# Tuning a minibinder against a DUF4240 protein

The starting design is a 74-residue minibinder with four helices, set against a DUF4240 domain-containing protein from Microbacteriaceae.

Target sequence: MTETEFYALIDTARPSATPDSPSADPDALREVLSRLPDDVVAAFAAEFRRQLVRLNRWSLWDAGYAAAGGMGDDAFHYFRSWLIGKGAEVVDVALTDPELLVPYLDTDELENELLEYVAEEVLDDRGIEDDENGADLEPTDGEPEGVRFDEETSEERHPKLAAWSAEASSGFGLDV

Starting binder: SEEQLEEAKDLGQKFLNYLKAGEYDKAIENFFKVADIRKRYSGNELVSLLYRFLRRIGNKTFGGSDWIRRWRRR

The predicted pose of the binder on its target:
Amino acid sequence: MTETEFYALIDTARPSATPDSPSADPDALREVLSRLPDDVVAAFAAEFRRQLVRLNRWSLWDAGYAAAGGMGDDAFHYFRSWLIGKGAEVVDVALTDPELLVPYLDTDELENELLEYVAEEVLDDRGIEDDENGADLEPTDGEPEGVRFDEETSEERHPKLAAWSAEASSGFGLDV
Amino acid sequence: SEEQLEEAKDLGQKFLNYLKAGEYDKAIENFFKVADIRKRYSGNELVSLLYRFLRRIGNKTFGGSDWIRRWRRR
Repeated sequence: MTETEFYALIDTARPSATPDSPSADPDALREVLSRLPDDVVAAFAAEFRRQLVRLNRWSLWDAGYAAAGGMGDDAFHYFRSWLIGKGAEVVDVALTDPELLVPYLDTDELENELLEYVAEEVLDDRGIEDDENGADLEPTDGEPEGVRFDEETSEERHPKLAAWSAEASSGFGLDV
Repeated sequence: SEEQLEEAKDLGQKFLNYLKAGEYDKAIENFFKVADIRKRYSGNELVSLLYRFLRRIGNKTFGGSDWIRRWRRR
């Protein structure tokens, strides 16, 4: 499955294919994949894993850390799934300069955990075992590419993402 | 509605107060009461913004967002 074909399927699970459209809905994706042949669903699952590996970068984690006000291993995994669900254009922004993601931050949780599980669940419902515990190529949560960031300075490196993250605090009158 | 937001703000203040006191289990309990209001009334933008704000403070306190998942597994 090509990257273009993969994101075409992702976009069928979105209200529209534009960057402003929400991340793909897991239930809508399930309906689409449930109508496809076993080998196409398996190829989709493999490409989803390749996209998660492609996004496994310290620089992207650093940006997500600033945007979320902290980001652990699981949150970074689901943040990458959320990005994949936003389509190819937003993924390209994340890989080029994640500081430019601000216009696309449309949810209070930058996470889409269930999206990753859809293809596996479709294959399971058909009685097809997906060899996800086989040590295929690279794990989706292995050592990220690049150099680990200093968490204390993440917001200084990503002032626009940090500003987006902080935006809500002034309107509630809470004593922090 | 205004009533839902005020309830969420009261719970959010308890979360912040318990965090300052180091009463982390109690803080997290109140955070999830806010999360329940957000989930129940998912169209309320102000509750969603409040949830995101409180989550950010929790993430900074606990060193990431994994504390949310650990609590939900309980």

All structures here are models of the complex, and every outcome is a prediction drawn from them, not a measurement.

The binder's first and third helices cradle the target's tail, around Phe172, Leu174, Asp175 and Val176. The third helix also presents positive side chains to the target's Glu111 and Glu155, while the fourth reaches its Asp74 and Tyr78. Each candidate is made from the running best and compared with it.

## 1. Lys9 to Gln and Leu50 to Phe

The binder's Lys9, in the first helix, and Leu50, in the third, both rest against the target's Phe172. Mutating them together is predicted to be deleterious.

The complex has no reliable model, so the new contacts are unknown. Lost charge or added bulk could be responsible. The starting design remains the running best.

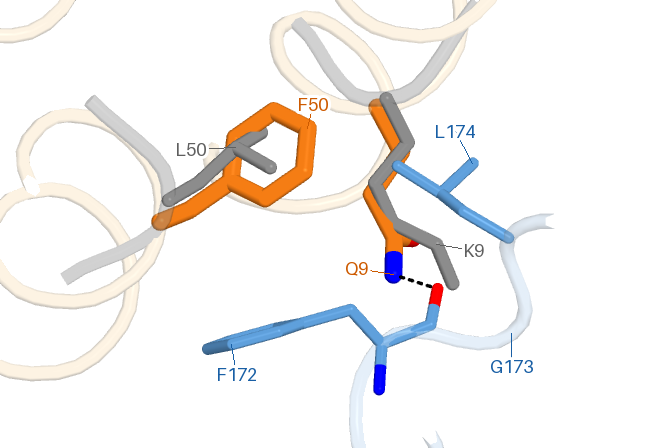
Lys9 to Gln and Leu50 to Phe near the target's Phe172 and Leu174, with old side chains gray, new ones orange and target residues blue. Throughout, dashed lines are the polar contacts of just the one model drawn; the discussion ignores those that don't recur across predictions.

## 2. Phe53 to Trp and Arg69 to His

In the third helix, Phe53 touches the target's Ser169, Leu174 and Val176. In the fourth, Arg69 lies against the target's Asp74 and Tyr78 and forms a salt bridge with Glu111. This candidate scores above the starting design and becomes the running best.

Trp53 keeps the old contacts and adds the target's Ala168, while His69 retains Tyr78 and hydrogen-bonds to Glu111. The larger ring at position 53 may fill its site better, but either mutation could account for the gain.

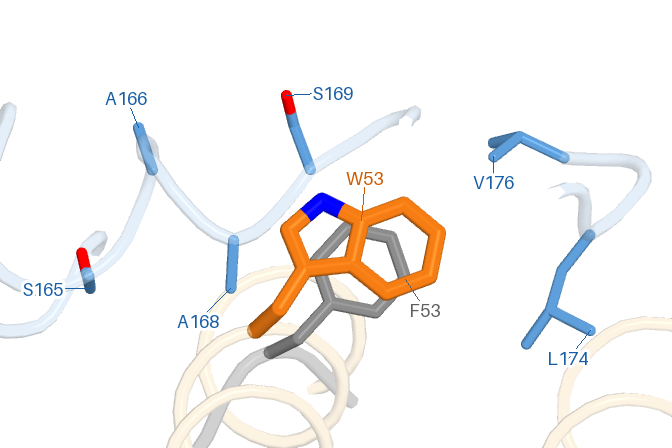
Phe53 to Trp among the target's Ala168, Ser169, Leu174 and Val176.

## 3. Asp66 to Glu

Asp66, in the loop before the fourth helix, sits near another negative charge, the target's Asp74. Lengthening it is expected to hurt, and the mutation is dropped.

Glu66 touches the target's Gly72 and Asp74 and hydrogen-bonds to the backbone of Asp73 and Asp74. However, the like charges stay close, and the binder's Ser48 loses a hydrogen bond to the target's Asp108. These costs may outweigh the new contacts.

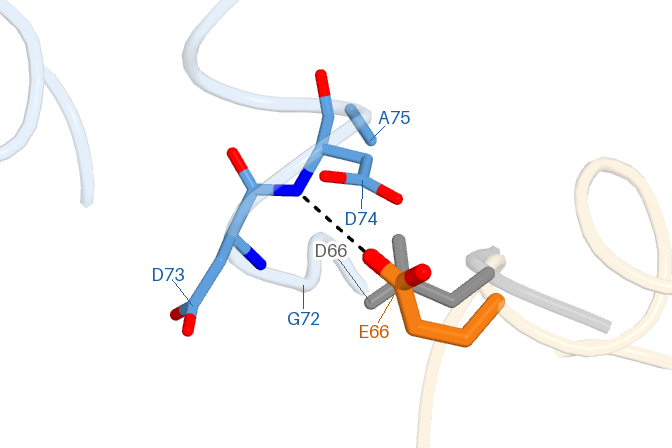
Asp66 to Glu beside the target's Gly72, Asp73 and Asp74.

## 4. Trp53 to Tyr and Asn59 to Met

Trp53 covers the target's Ala168, Ser169, Leu174 and Val176. Further along the third helix, Asn59 hydrogen-bonds to the backbone of the target's Ala68. The candidate scores far below the running best and is set aside.

Its placement on the target is uncertain. Tyrosine offers a smaller ring and methionine cannot replace the amide's hydrogen bond, so both are plausible causes.

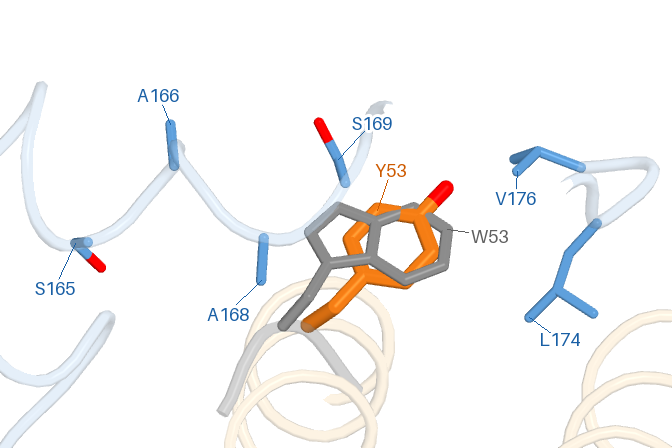
Trp53 to Tyr near the target's Ala168, Ser169, Leu174 and Val176.

## 5. Trp53 to Tyr

Here Trp53 changes alone, at the same patch on the target's tail. The mutation is predicted to be harmful, so tryptophan stays.

Tyr53 keeps only the target's Ser169, suggesting that this largely nonpolar site prefers a broad ring without a hydroxyl. The milder loss also implies that Met59 contributes to the previous result.

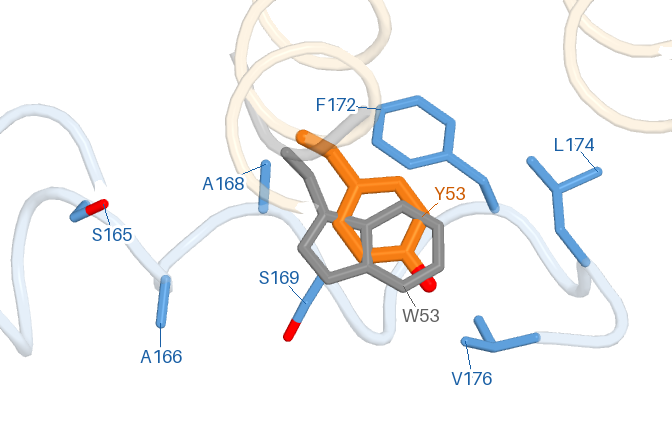
Trp53 to Tyr with the target's Ser169, Phe172, Leu174 and Val176.

## 6. Gln13 to Ile

Gln13, in the first helix, touches the target's Leu174 and Asp175 and hydrogen-bonds to the Asp175 backbone. Isoleucine is predicted to be strongly deleterious and is not kept.

No dependable binding arrangement emerges. A hydrocarbon side chain cannot make that hydrogen bond, which may help hold the target's tail in place.

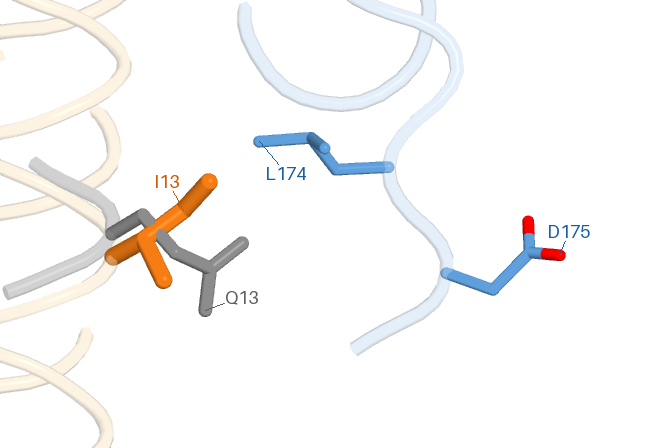
Gln13 to Ile beside the target's Leu174 and Asp175.

## 7. Ser42 to Pro

Ser42 lies in the loop between the second and third helices, without any lasting target contact. Proline is predicted to be highly beneficial, making this the running best.

Pro42 also stays clear of the target, and the binder's Trp53 even loses its contact with the target's Ala168. The contacts do not explain the gain, though proline may stiffen the loop in a useful shape.

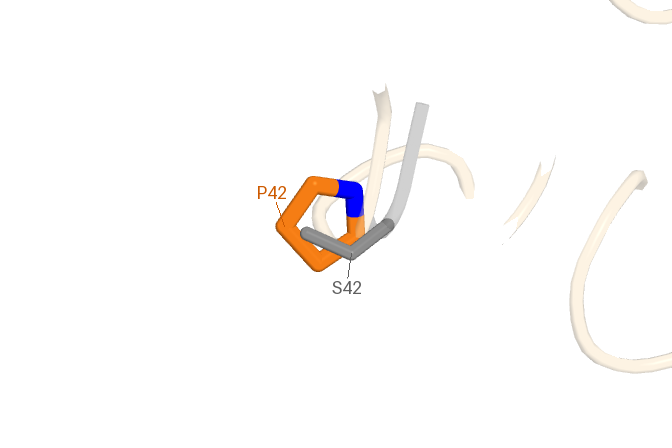
Ser42 to Pro, with no target residue close enough to show.

## 8. Leu46 to Met

Leu46, in the third helix, only grazes the target's Phe172. Methionine is predicted to be neutral, and the running best keeps leucine.

Met46 settles against Phe172, and the binder's Asn59 picks up the target's Gly70. Extra packing at this edge apparently adds little.

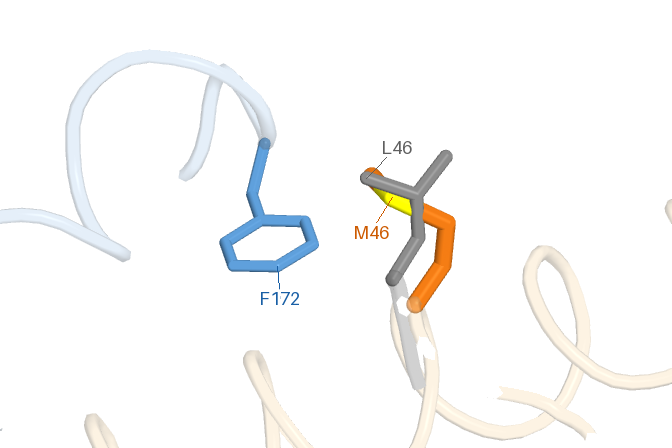
Leu46 to Met next to the target's Phe172.

## 9. Gln13 to Asn

Gln13 lies against the target's Asp175 and bonds to its backbone. With the shorter amide, the candidate scores below the running best and is discarded.

Asn13 scarcely reaches the target's Leu174 and Asp175, and the hydrogen bond disappears, although the binder's Asn59 gains one to the target's Gly70. Together with the isoleucine result, this suggests that position 13 needs both polarity and reach.

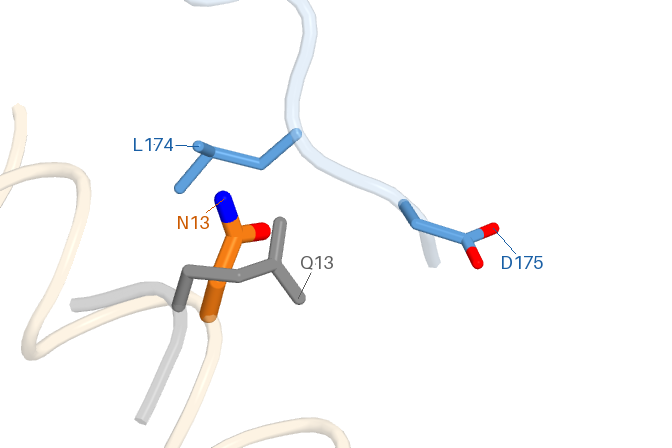
Gln13 to Asn near the target's Leu174 and Asp175.

## 10. Lys9 to Glu

Lys9 lays its long side chain against the target's Phe172. Reversing its charge is expected to hurt badly, so lysine stays.

Glu9 only brushes the target's Phe172 and Leu174, and the binder's Arg56 loses a hydrogen bond to the backbone of the target's Ala162. Besides packing less, glutamate is probably a poor match for such an acidic target.

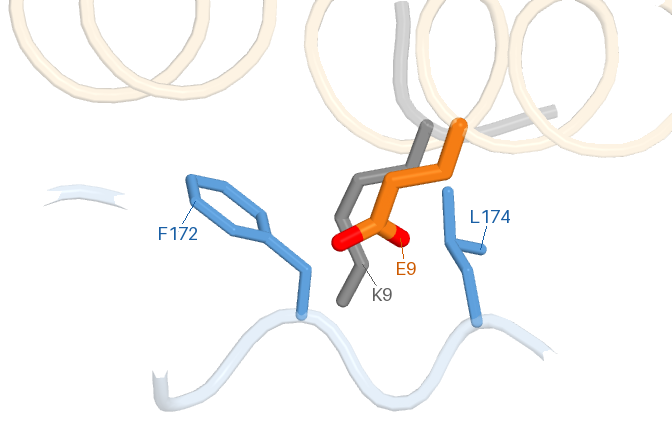
Lys9 to Glu near the target's Phe172 and Leu174.

## 11. Phe15 to Met

Phe15 belongs to the first helix and makes no consistent contact with the target. Methionine is predicted to be helpful and joins the running best.

Met15 makes none either. Elsewhere, the binder's Asn59 hydrogen-bonds to the backbone of the target's Gly70, and the binder's Gly64 pairs backbone to backbone with the target's Gly72. The effect is presumably indirect, perhaps through altered packing within the binder.

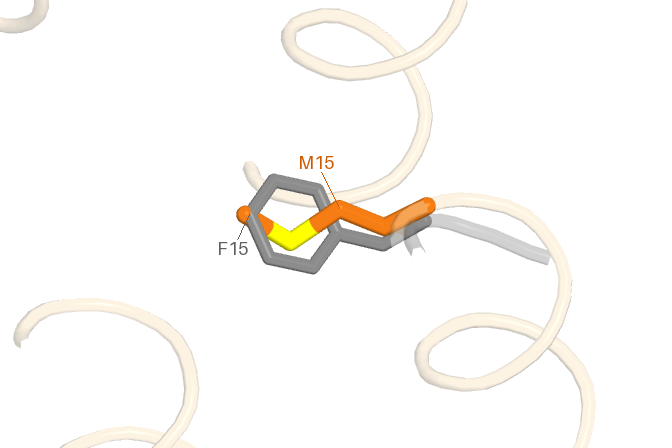
Phe15 to Met, with no target residue in range.

## 12. Arg55 to Ser and Arg56 to Asn

In the third helix, Arg55 touches the target's Glu109 and forms a salt bridge with Glu111. Arg56 pairs with the target's Glu155, hydrogen-bonds to Ser165 and contacts Ala166. The double mutation scores far below the running best and goes no further.

The model cannot place this binder with confidence. Short, neutral side chains cannot make either salt bridge, a likely cause, though the separate cost of each mutation is unknown.

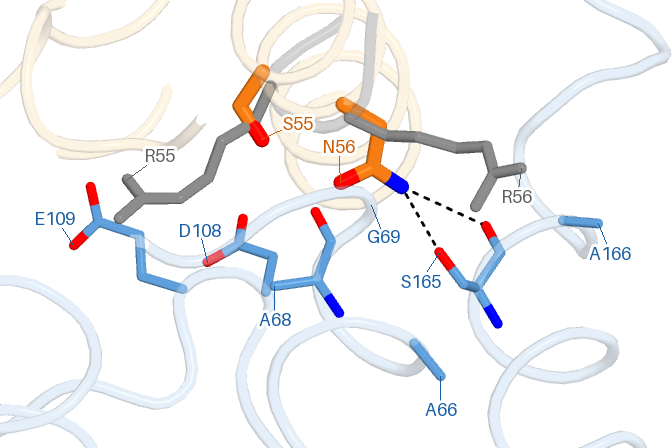
Arg55 to Ser and Arg56 to Asn near the target's Asp108, Glu109, Ser165 and Ala166.

## 13. His69 to Lys

The binder's His69 rests on the target's Ala75 and Tyr78 and hydrogen-bonds to Glu111. Lysine is predicted to be very harmful, and histidine is retained.

Lys69 trades those contacts for a salt bridge with the target's Glu113, while the binder's Gly64 and Asp66 lose hydrogen bonds to the target's backbone. Histidine and the original arginine both reach Tyr78 and Glu111, so a flat, hydrogen-bonding group may matter more than charge.

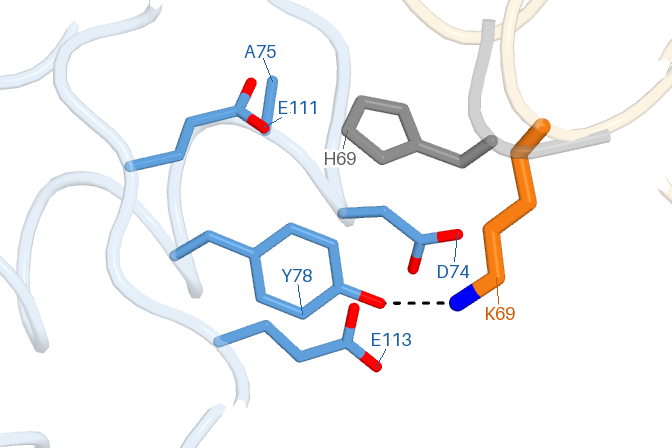
His69 to Lys among the target's Ala75, Tyr78, Glu111 and Glu113.

## 14. Leu50 to Lys

Leu50 sits against the ring of the target's Phe172. This candidate falls far below the running best in predicted binding and is dropped.

It yields no trustworthy complex. Burying a charge beside that ring is probably costly, even on an acidic target.

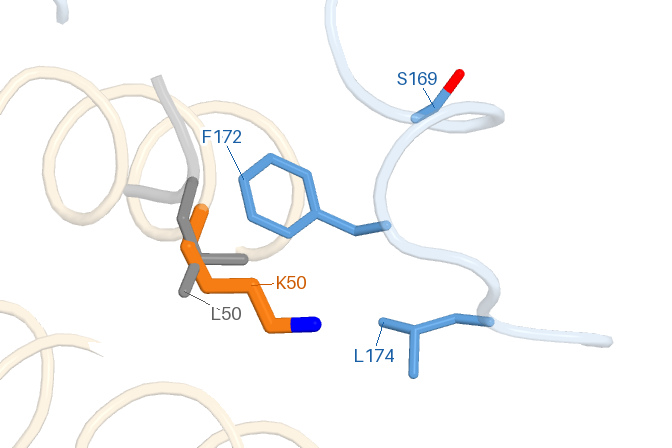
Leu50 to Lys near the target's Ser169, Phe172 and Leu174.

## 15. Lys9 to Leu

Lys9, which touches the target's Phe172, now gives way to a nonpolar residue. The mutation is expected to hurt severely and is not carried forward.

Leu9 contacts both Phe172 and Leu174, but the binder's Leu5, Arg52 and Gly64 lose contacts with the target's Phe172, Asp108 and Gly72, respectively. New salt bridges to the target's Glu109 do not compensate. Every replacement tried at position 9 removes the positive charge, hinting that it matters alongside packing.

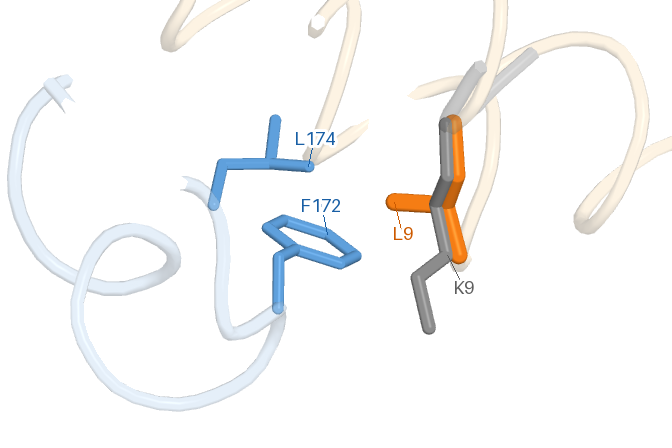
Lys9 to Leu against the target's Phe172 and Leu174.

## 16. Lys20 to Leu and Leu49 to Val

Lys20, in the first helix, holds the target's Asp175 by a salt bridge and a backbone hydrogen bond, and touches Val176. Leu49, in the third, meets the target's Ala168 and Phe172. The pair is predicted to be strongly deleterious, leaving the running best unchanged.

Val49 keeps both partners, but Leu20 loses Asp175 and hardly reaches Val176. The binder's Leu16 also slips off Val176. This points toward position 20, although neither mutation is tested alone.

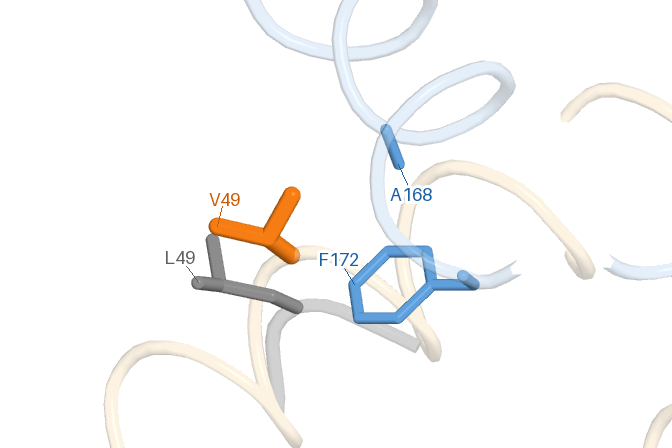
Leu49 to Val beside the target's Ala168 and Phe172.

## What this target wants

The best design overall is candidate 11, which carries Phe15 to Met, Ser42 to Pro, Phe53 to Trp and Arg69 to His. It is predicted to bind far better than the start, with a confidently modeled interface.

Final binder: SEEQLEEAKDLGQKMLNYLKAGEYDKAIENFFKVADIRKRYPGNELVSLLYRWLRRIGNKTFGGSDWIHRWRRR

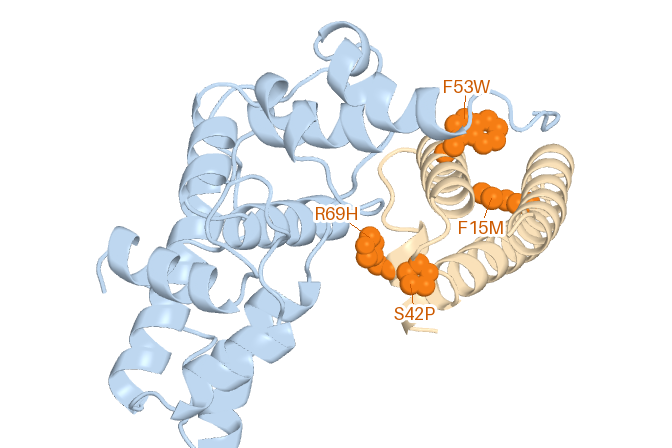
The final complex, with the target pale blue, the binder pale orange and the mutated side chains as orange spheres.

The predictions favor a nonpolar cradle for the target's tail, formed by the binder's Leu16, Leu49, Leu50 and Trp53. Beside it, they favor lysine at position 9 and long polar side chains, Gln13 and Lys20, that reach the target's Asp175.

Across the acidic surface, the models favor keeping the binder's Arg38, Arg52, Arg55, Arg56 and Lys60 in salt bridges, although only Arg55 and Arg56 are tested, and only together. The binder's Asn59 supplies hydrogen bonds to the target's backbone, and His69 suits the site between the target's Tyr78 and Glu111. Away from the interface, Pro42 and Met15 are both favored.

The predictions argue against lysine at binder positions 50 and 69, tyrosine at 53, glutamate at 66, and stripping charge or hydrogen bonds from the residues lining the target's tail. Additional contacts alone are no guarantee of better predicted binding.